Designing a minibinder against a DUF3299 domain-containing protein from Sphingobacteriaceae

Target sequence: MGILICSITAKSQAQHNPNDKVSSFNWDIIDMVMFKKVNDTTVIPVYSESVQRFENRHFQLTGYMIPMKAGMKQTKFMISTLPINQCYFCGKNGNPIMVIVNAKSPVTFTFKTVTVDGILKLDNGNAFYLPPVYLNDAKLIEQ

Starting binder: NEKYFSMKEMKEVWGDFLLYMYKEQLKEIKERYKTASEEEKKELEKFAEMLLQFSKFISPKAYKKFLKELR

Every structure and binding effect described here is computed, not measured.

1. Binder L18, in helix 1, rests against target I66. Would L18T hurt predicted binding? Result: Yes, it is predicted to hurt, so the starting binder remains the working design. T18 only grazes target I66, M78 and I84. Threonine is probably too short and polar for this greasy patch.

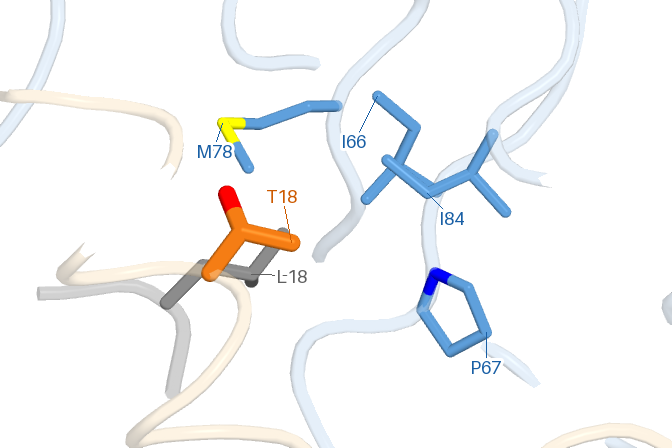
L18T near target I66, P67, M78 and I84, with the old side chain gray, the new one orange and target residues blue. The close-ups each come from a single predicted structure, whose polar contacts are dashed; a bond that most other predictions lack is treated as absent in the text.

2. Binder S6, in the opening loop, touches target M34; E12, in helix 1, grazes target F89; and I58, in helix 2, meets target I84. Is S6A/E12D/I58L modelled as tighter, looser or the same? Result: About the same, and it is set aside. All three keep their partners, as might be expected of modest chemical changes.

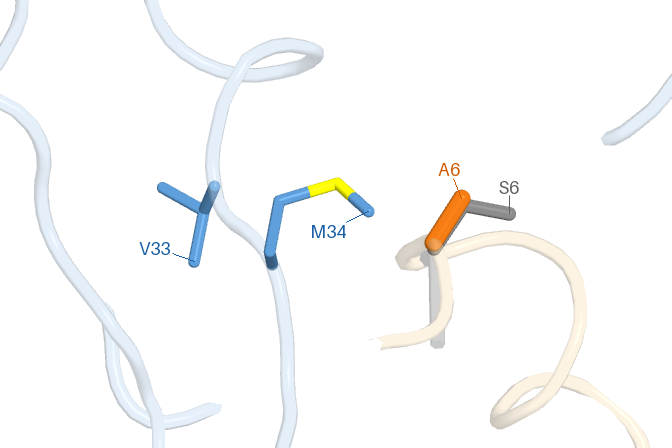
S6A beside target V33 and M34.

3. Binder loop residue F5 lies against target F35 and K37 and shares a backbone hydrogen bond with F35. Does F5Y leave predicted binding unchanged? Result: Yes, essentially, and F5 stays. Tyrosine makes the same contacts, so its hydroxyl apparently adds little.

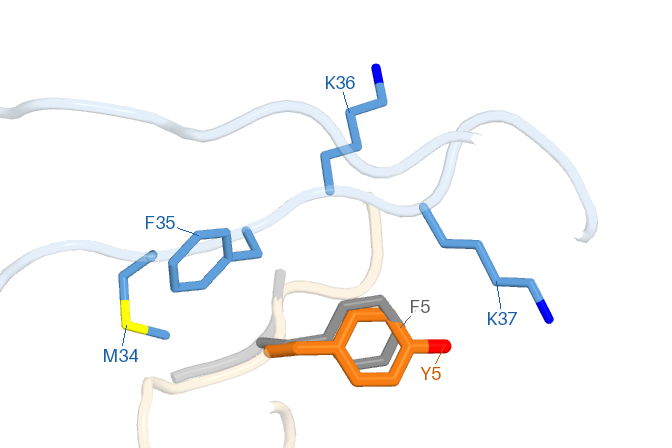
F5Y beside target M34, F35, K36 and K37.

4. Binder E12 brushes target F89, and the terminal R71 has no lasting contact. Is E12Q/R71K an improvement or a regression? Result: A predicted improvement, which becomes the working design. Q12 still only brushes F89, while K71 reaches target I5. That contact or the loss of a negative charge may help, but the trial cannot separate them.

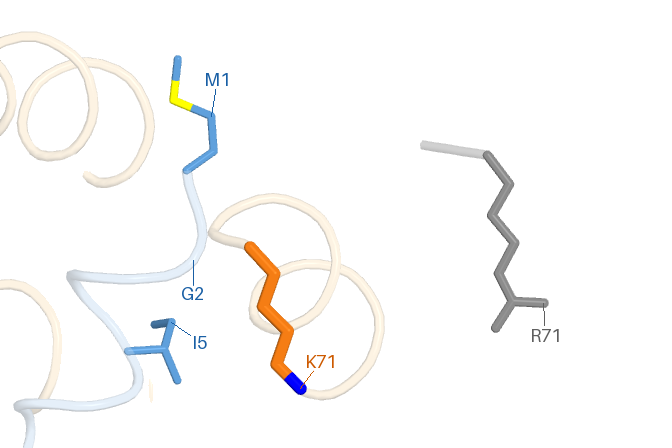
R71K near target M1, G2 and I5, with the old binder laid onto the new pose.

5. Binder W14, in helix 1, nestles among target F35 and Y129 to P132, hydrogen bonding to the backbone of A127 and L130. Does the binder attach better after W14K? Result: No, it is predicted to attach about as before, and W14 stays. K14 touches only target F128, but the binder shifts and its K8 forms a salt bridge with target D31. The new pose may offset the lost ring.

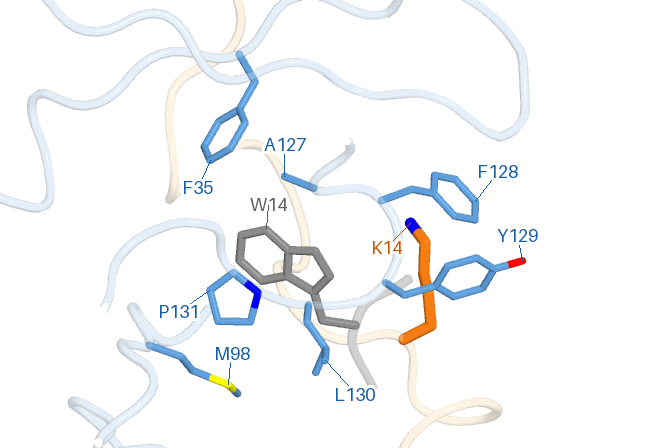
W14K among target F35, M98 and A127 to P131.

6. Binder F5 lies along target F35 to K37 and V43. In helix 1, V13 touches target F128, while Y22 touches target M68 and hydrogen bonds to the P67 backbone. Briefly, what does F5W/V13R/Y22I do to binding? Result: Little predicted effect, and it is not kept. W5 retains the backbone bond, R13 still meets F128, and I22 loses contact. Binder F17 gains target M68, M78 and P131, perhaps compensating.

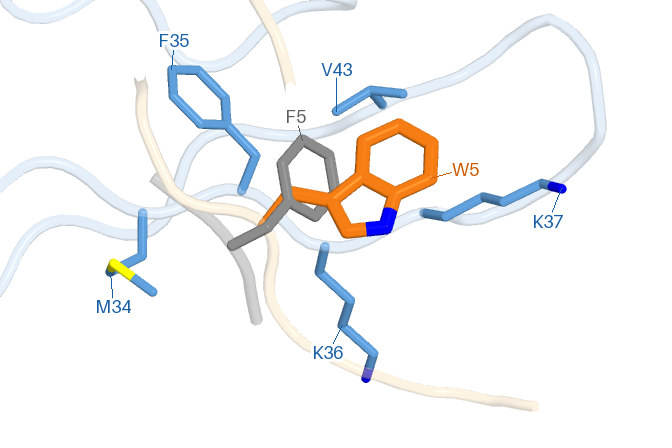
F5W beside target M34 to K37 and V43.

7. Binder L18 now touches target M68, Y33 in helix 1 skims target I3 and L4, and K71 meets target I5. Would L18I/Y33F/K71R hurt predicted binding? Result: Yes, it is expected to hurt, and it is dropped. I18 switches to target M78, while F33 and R71 hold no steady contact. Losing touch with the target's N-terminal helix may matter, as may the altered shape at binder position 18.

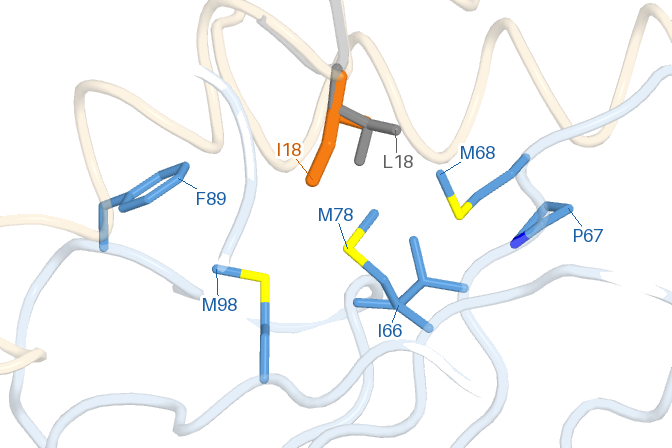
L18I among target I66, P67, M68, M78, F89 and M98.

8. Binder L44, in helix 2, grazes target L4, while L67 and L70, in helix 3, graze target I5 and M1. Is L44N/L67W/L70A modelled as tighter, looser or the same? Result: Much looser, so the leucines stay. None of the new residues holds a contact. Such faint lost contacts hardly explain the drop; the leucines may also support the binder's own fold.

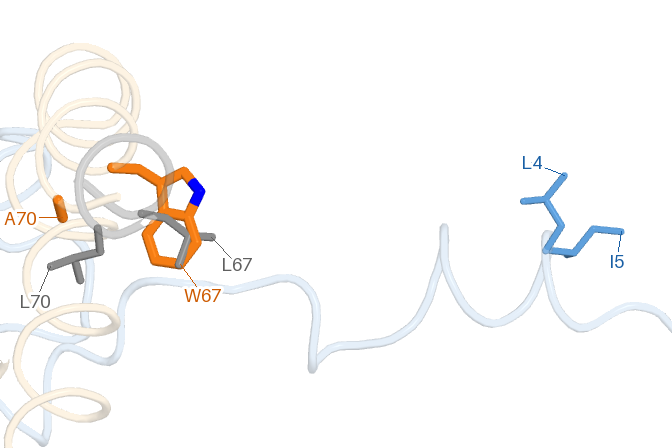
L70A and L67W near target L4 and I5.

9. Binder K11, in helix 1, lies against target F89 and P96 and hydrogen bonds to N95. Does K11A leave predicted binding unchanged? Result: No, it goes up, and K11A joins the working design. A11 keeps only P96, but binder K8 gains a salt bridge to target D31, a backbone hydrogen bond to N95 and contact with I97. A small side chain probably lets the helix settle more favorably.

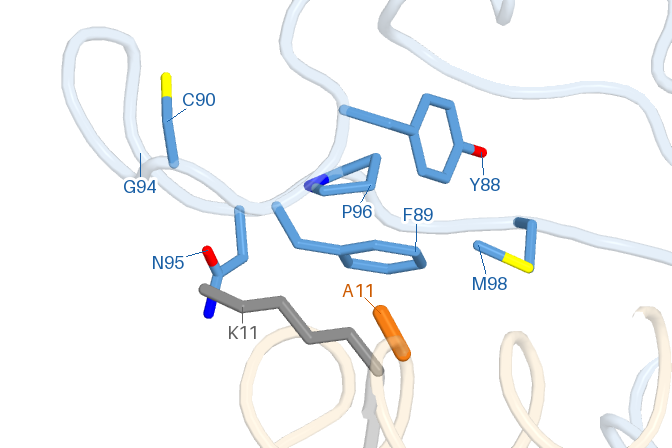
K11A near target Y88, F89, C90, G94, N95, P96 and M98.

10. Binder S6 skims target V33 to F35. Binder Y22 hydrogen bonds to the target backbone at P67, and Q25, also in helix 1, does so at M68 and A70. Is S6D/Y22L/Q25K an improvement or a regression? Result: A large predicted regression, which is discarded. D6 touches target M34, while L22 and K25 lose contact. The missing hydrogen bonds may contribute, but trial 6 tolerates their loss, so they cannot be the whole explanation.

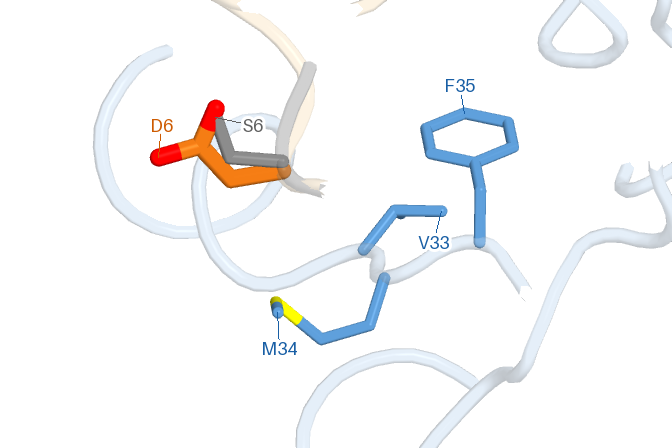
S6D beside target V33, M34 and F35.

11. Binder loop residue K3 grazes target F35 to K37, and M50, in helix 2, covers target P67, A70 and G71. Does the binder attach better after K3E/M50A? Result: No, it is predicted to attach far less well, and neither replacement is kept. E3 gains a backbone hydrogen bond with target K37, while A50 touches only target F111. Losing methionine's long nonpolar reach is a plausible cause, though the charge reversal is not tested alone.

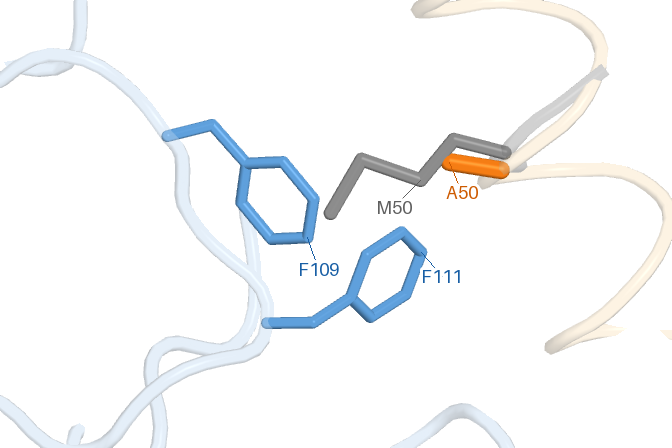
M50A near target F109 and F111, with the old binder laid onto the new pose.

12. Binder F17, in helix 1, sits against target Y129 and L130. Briefly, what does F17M do to binding? Result: It is predicted to impair it, so F17 stays. M17 keeps Y129 but loses L130. A broad ring likely spans both better than a slender, flexible chain.

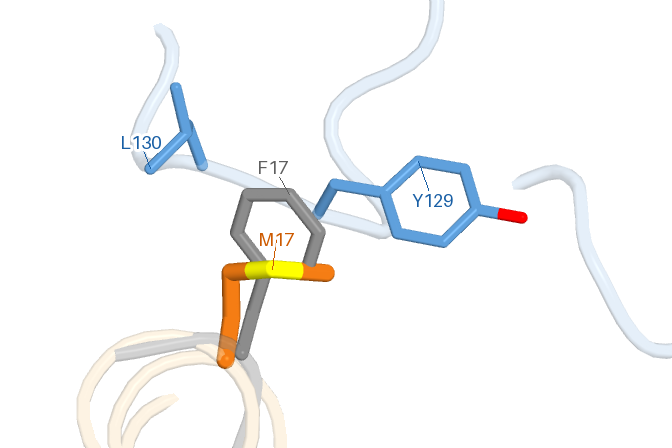
F17M beside target Y129 and L130.

13. Binder F5 touches target K37 and bonds to the F35 backbone; F54, in helix 2, contacts target P67, I84, F109 and F111; and Y63, in helix 3, has no steady partner. Would F5W/F54V/Y63L hurt predicted binding? Result: Yes, it is predicted to hurt badly, and it is dropped. W5 keeps its contacts, L63 makes none, and V54 loses P67 and F109. Since trial 6 tolerates F5W, suspicion falls on the smaller valine or on a folding effect of Y63L.

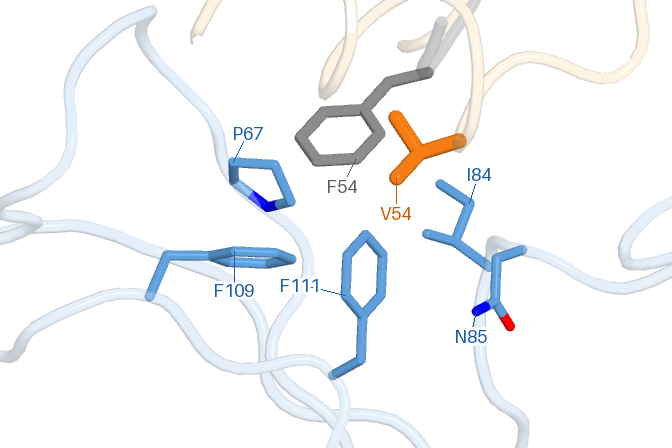
F54V among target P67, I84, N85, F109 and F111.

14. In binder helix 2, L51 touches target A70, S55 has no steady partner, and I58 meets target I84 and F89. Is L51F/S55A/I58N modelled as tighter, looser or the same? Result: Tighter, and all three enter the working design. F51 keeps A70 and A55 makes no contact. N58 lies against target Y88 and F89 and hydrogen bonds to their backbone. Its amide plausibly suits this exposed loop, although no trial isolates it.

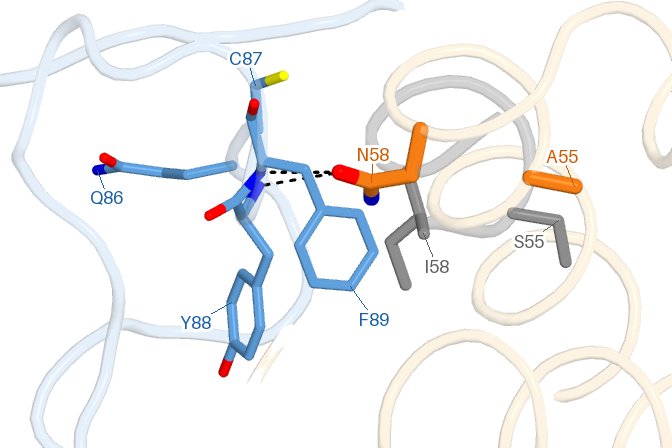
I58N and S55A near target Q86 to F89, with the old binder laid onto the new pose.

15. Binder A11 touches target P96, W14 fills the site formed by target F35, M98 and Y129 to P132, and I29, in helix 1, meets target A70. Does A11M/W14Y/I29F leave predicted binding unchanged? Result: No, it falls sharply, and the variant is discarded. M11 adds target I97 and M98, Y14 keeps its backbone bonds but loses F35, M98 and P132, and F29 turns to target L4. Binder K8 loses its bond to target N95, so renewed bulk at position 11 may be partly responsible.

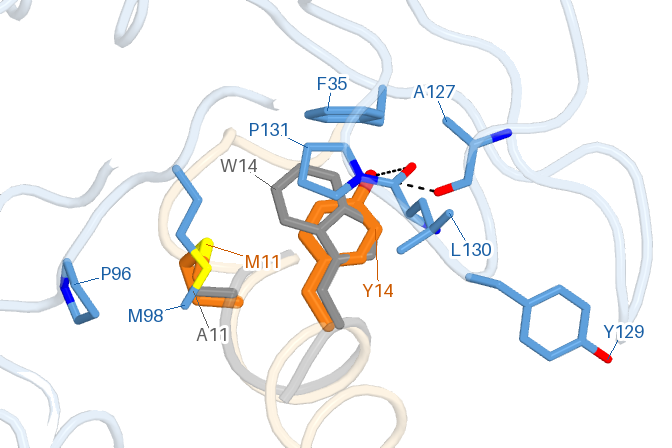
W14Y and A11M among target F35, P96, M98, A127 and Y129 to P131.

16. Binder S6 skims target V33 to F35, and I29 touches target A70. Is S6A/I29M an improvement or a regression? Result: A large predicted regression, so neither is kept. Both keep their partners, yet binder K8 loses its links to target D31 and N95. Trial 2 tolerates S6A, which hints at I29M, but the local contacts offer no explanation.

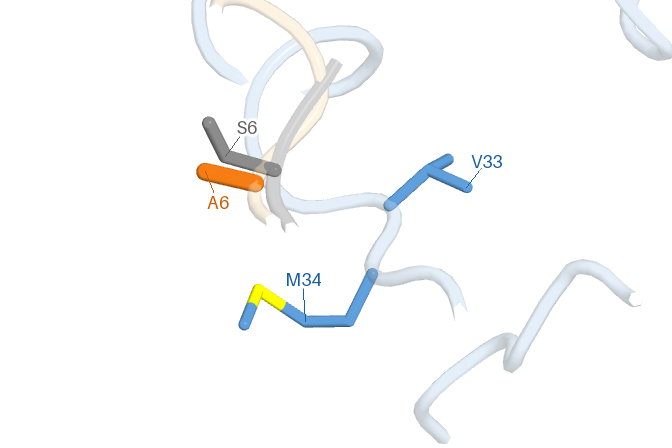
S6A beside target V33 and M34.

17. Binder R32, in helix 1, has no lasting target contact. Does the binder attach better after R32Q? Result: No, it is predicted to attach about as before, and R32 stays. Q32 makes no contact either, so the position probably matters little to the interface.

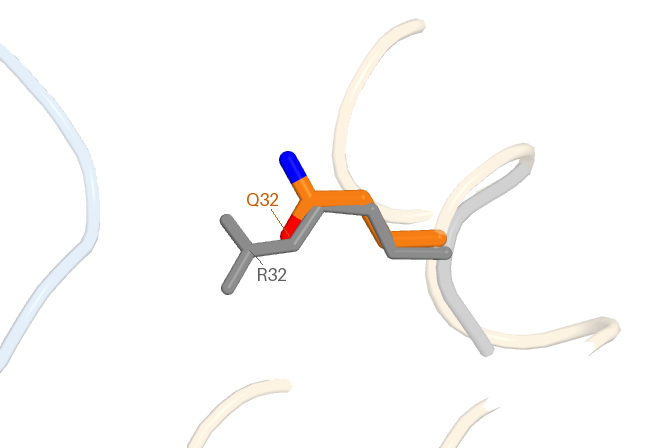
R32Q, with no target residue close enough to draw.

18. Binder Q12 touches target F89; in helix 2, K46 meets target M72, and E49 meets target I8 and K11. Briefly, what does Q12N/K46R/E49A do to binding? Result: Little predicted effect, and the working design stands. N12 keeps F89, R46 moves to target F111, and A49 retains only I8. These contacts appear adaptable.

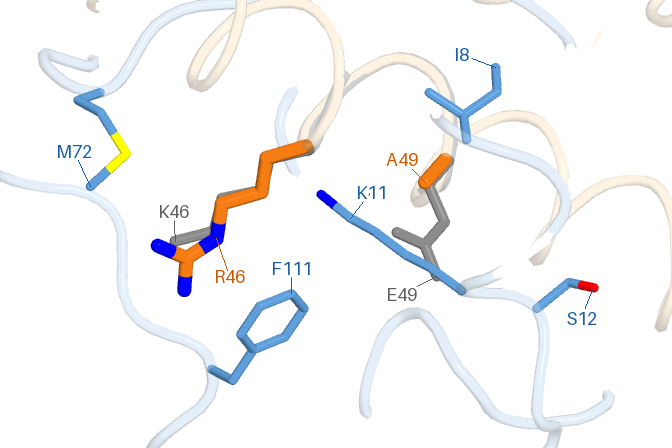
E49A and K46R near target I8, K11, S12, M72 and F111.

The best design comes from trial 14, carries K11A/E12Q/L51F/S55A/I58N/R71K, and is predicted to bind far better than the starting binder.

Final binder: NEKYFSMKEMAQVWGDFLLYMYKEQLKEIKERYKTASEEEKKELEKFAEMFLQFAKFNSPKAYKKFLKELK

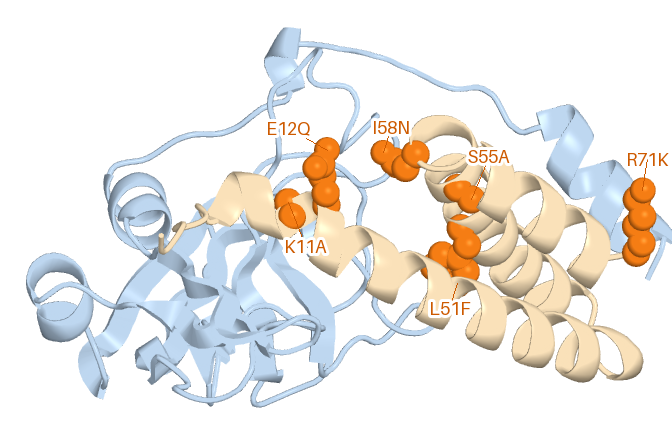
The final complex, with the target pale blue, the binder pale orange and side chains that differ from the start as orange spheres.

The predictions favor a largely nonpolar interface edged with hydrogen bonds. In binder helix 1, they favor phenylalanine at 17 against target Y129 and L130, leucine at 18 near target M78, and alanine at 11, which accompanies the salt bridge from binder K8 to target D31. Binder W14 makes broad contacts, although lysine performs comparably in a shifted pose. Binder position 5 accepts several aromatic residues while pairing with the backbone of target F35.

Evidence from grouped replacements is less certain. It favors large nonpolar residues at binder 50 and 54 around target P67, I84 and F109, asparagine at 58 against the target Y88 and F89 backbone, and keeping binder Y22, Q25 and I29 along target P67 to A70. The predictions discourage threonine at binder 18, methionine at 17 and, more tentatively, bulk at 11, shrinking 50 or 54, and replacing the leucines at 44, 67 and 70 together.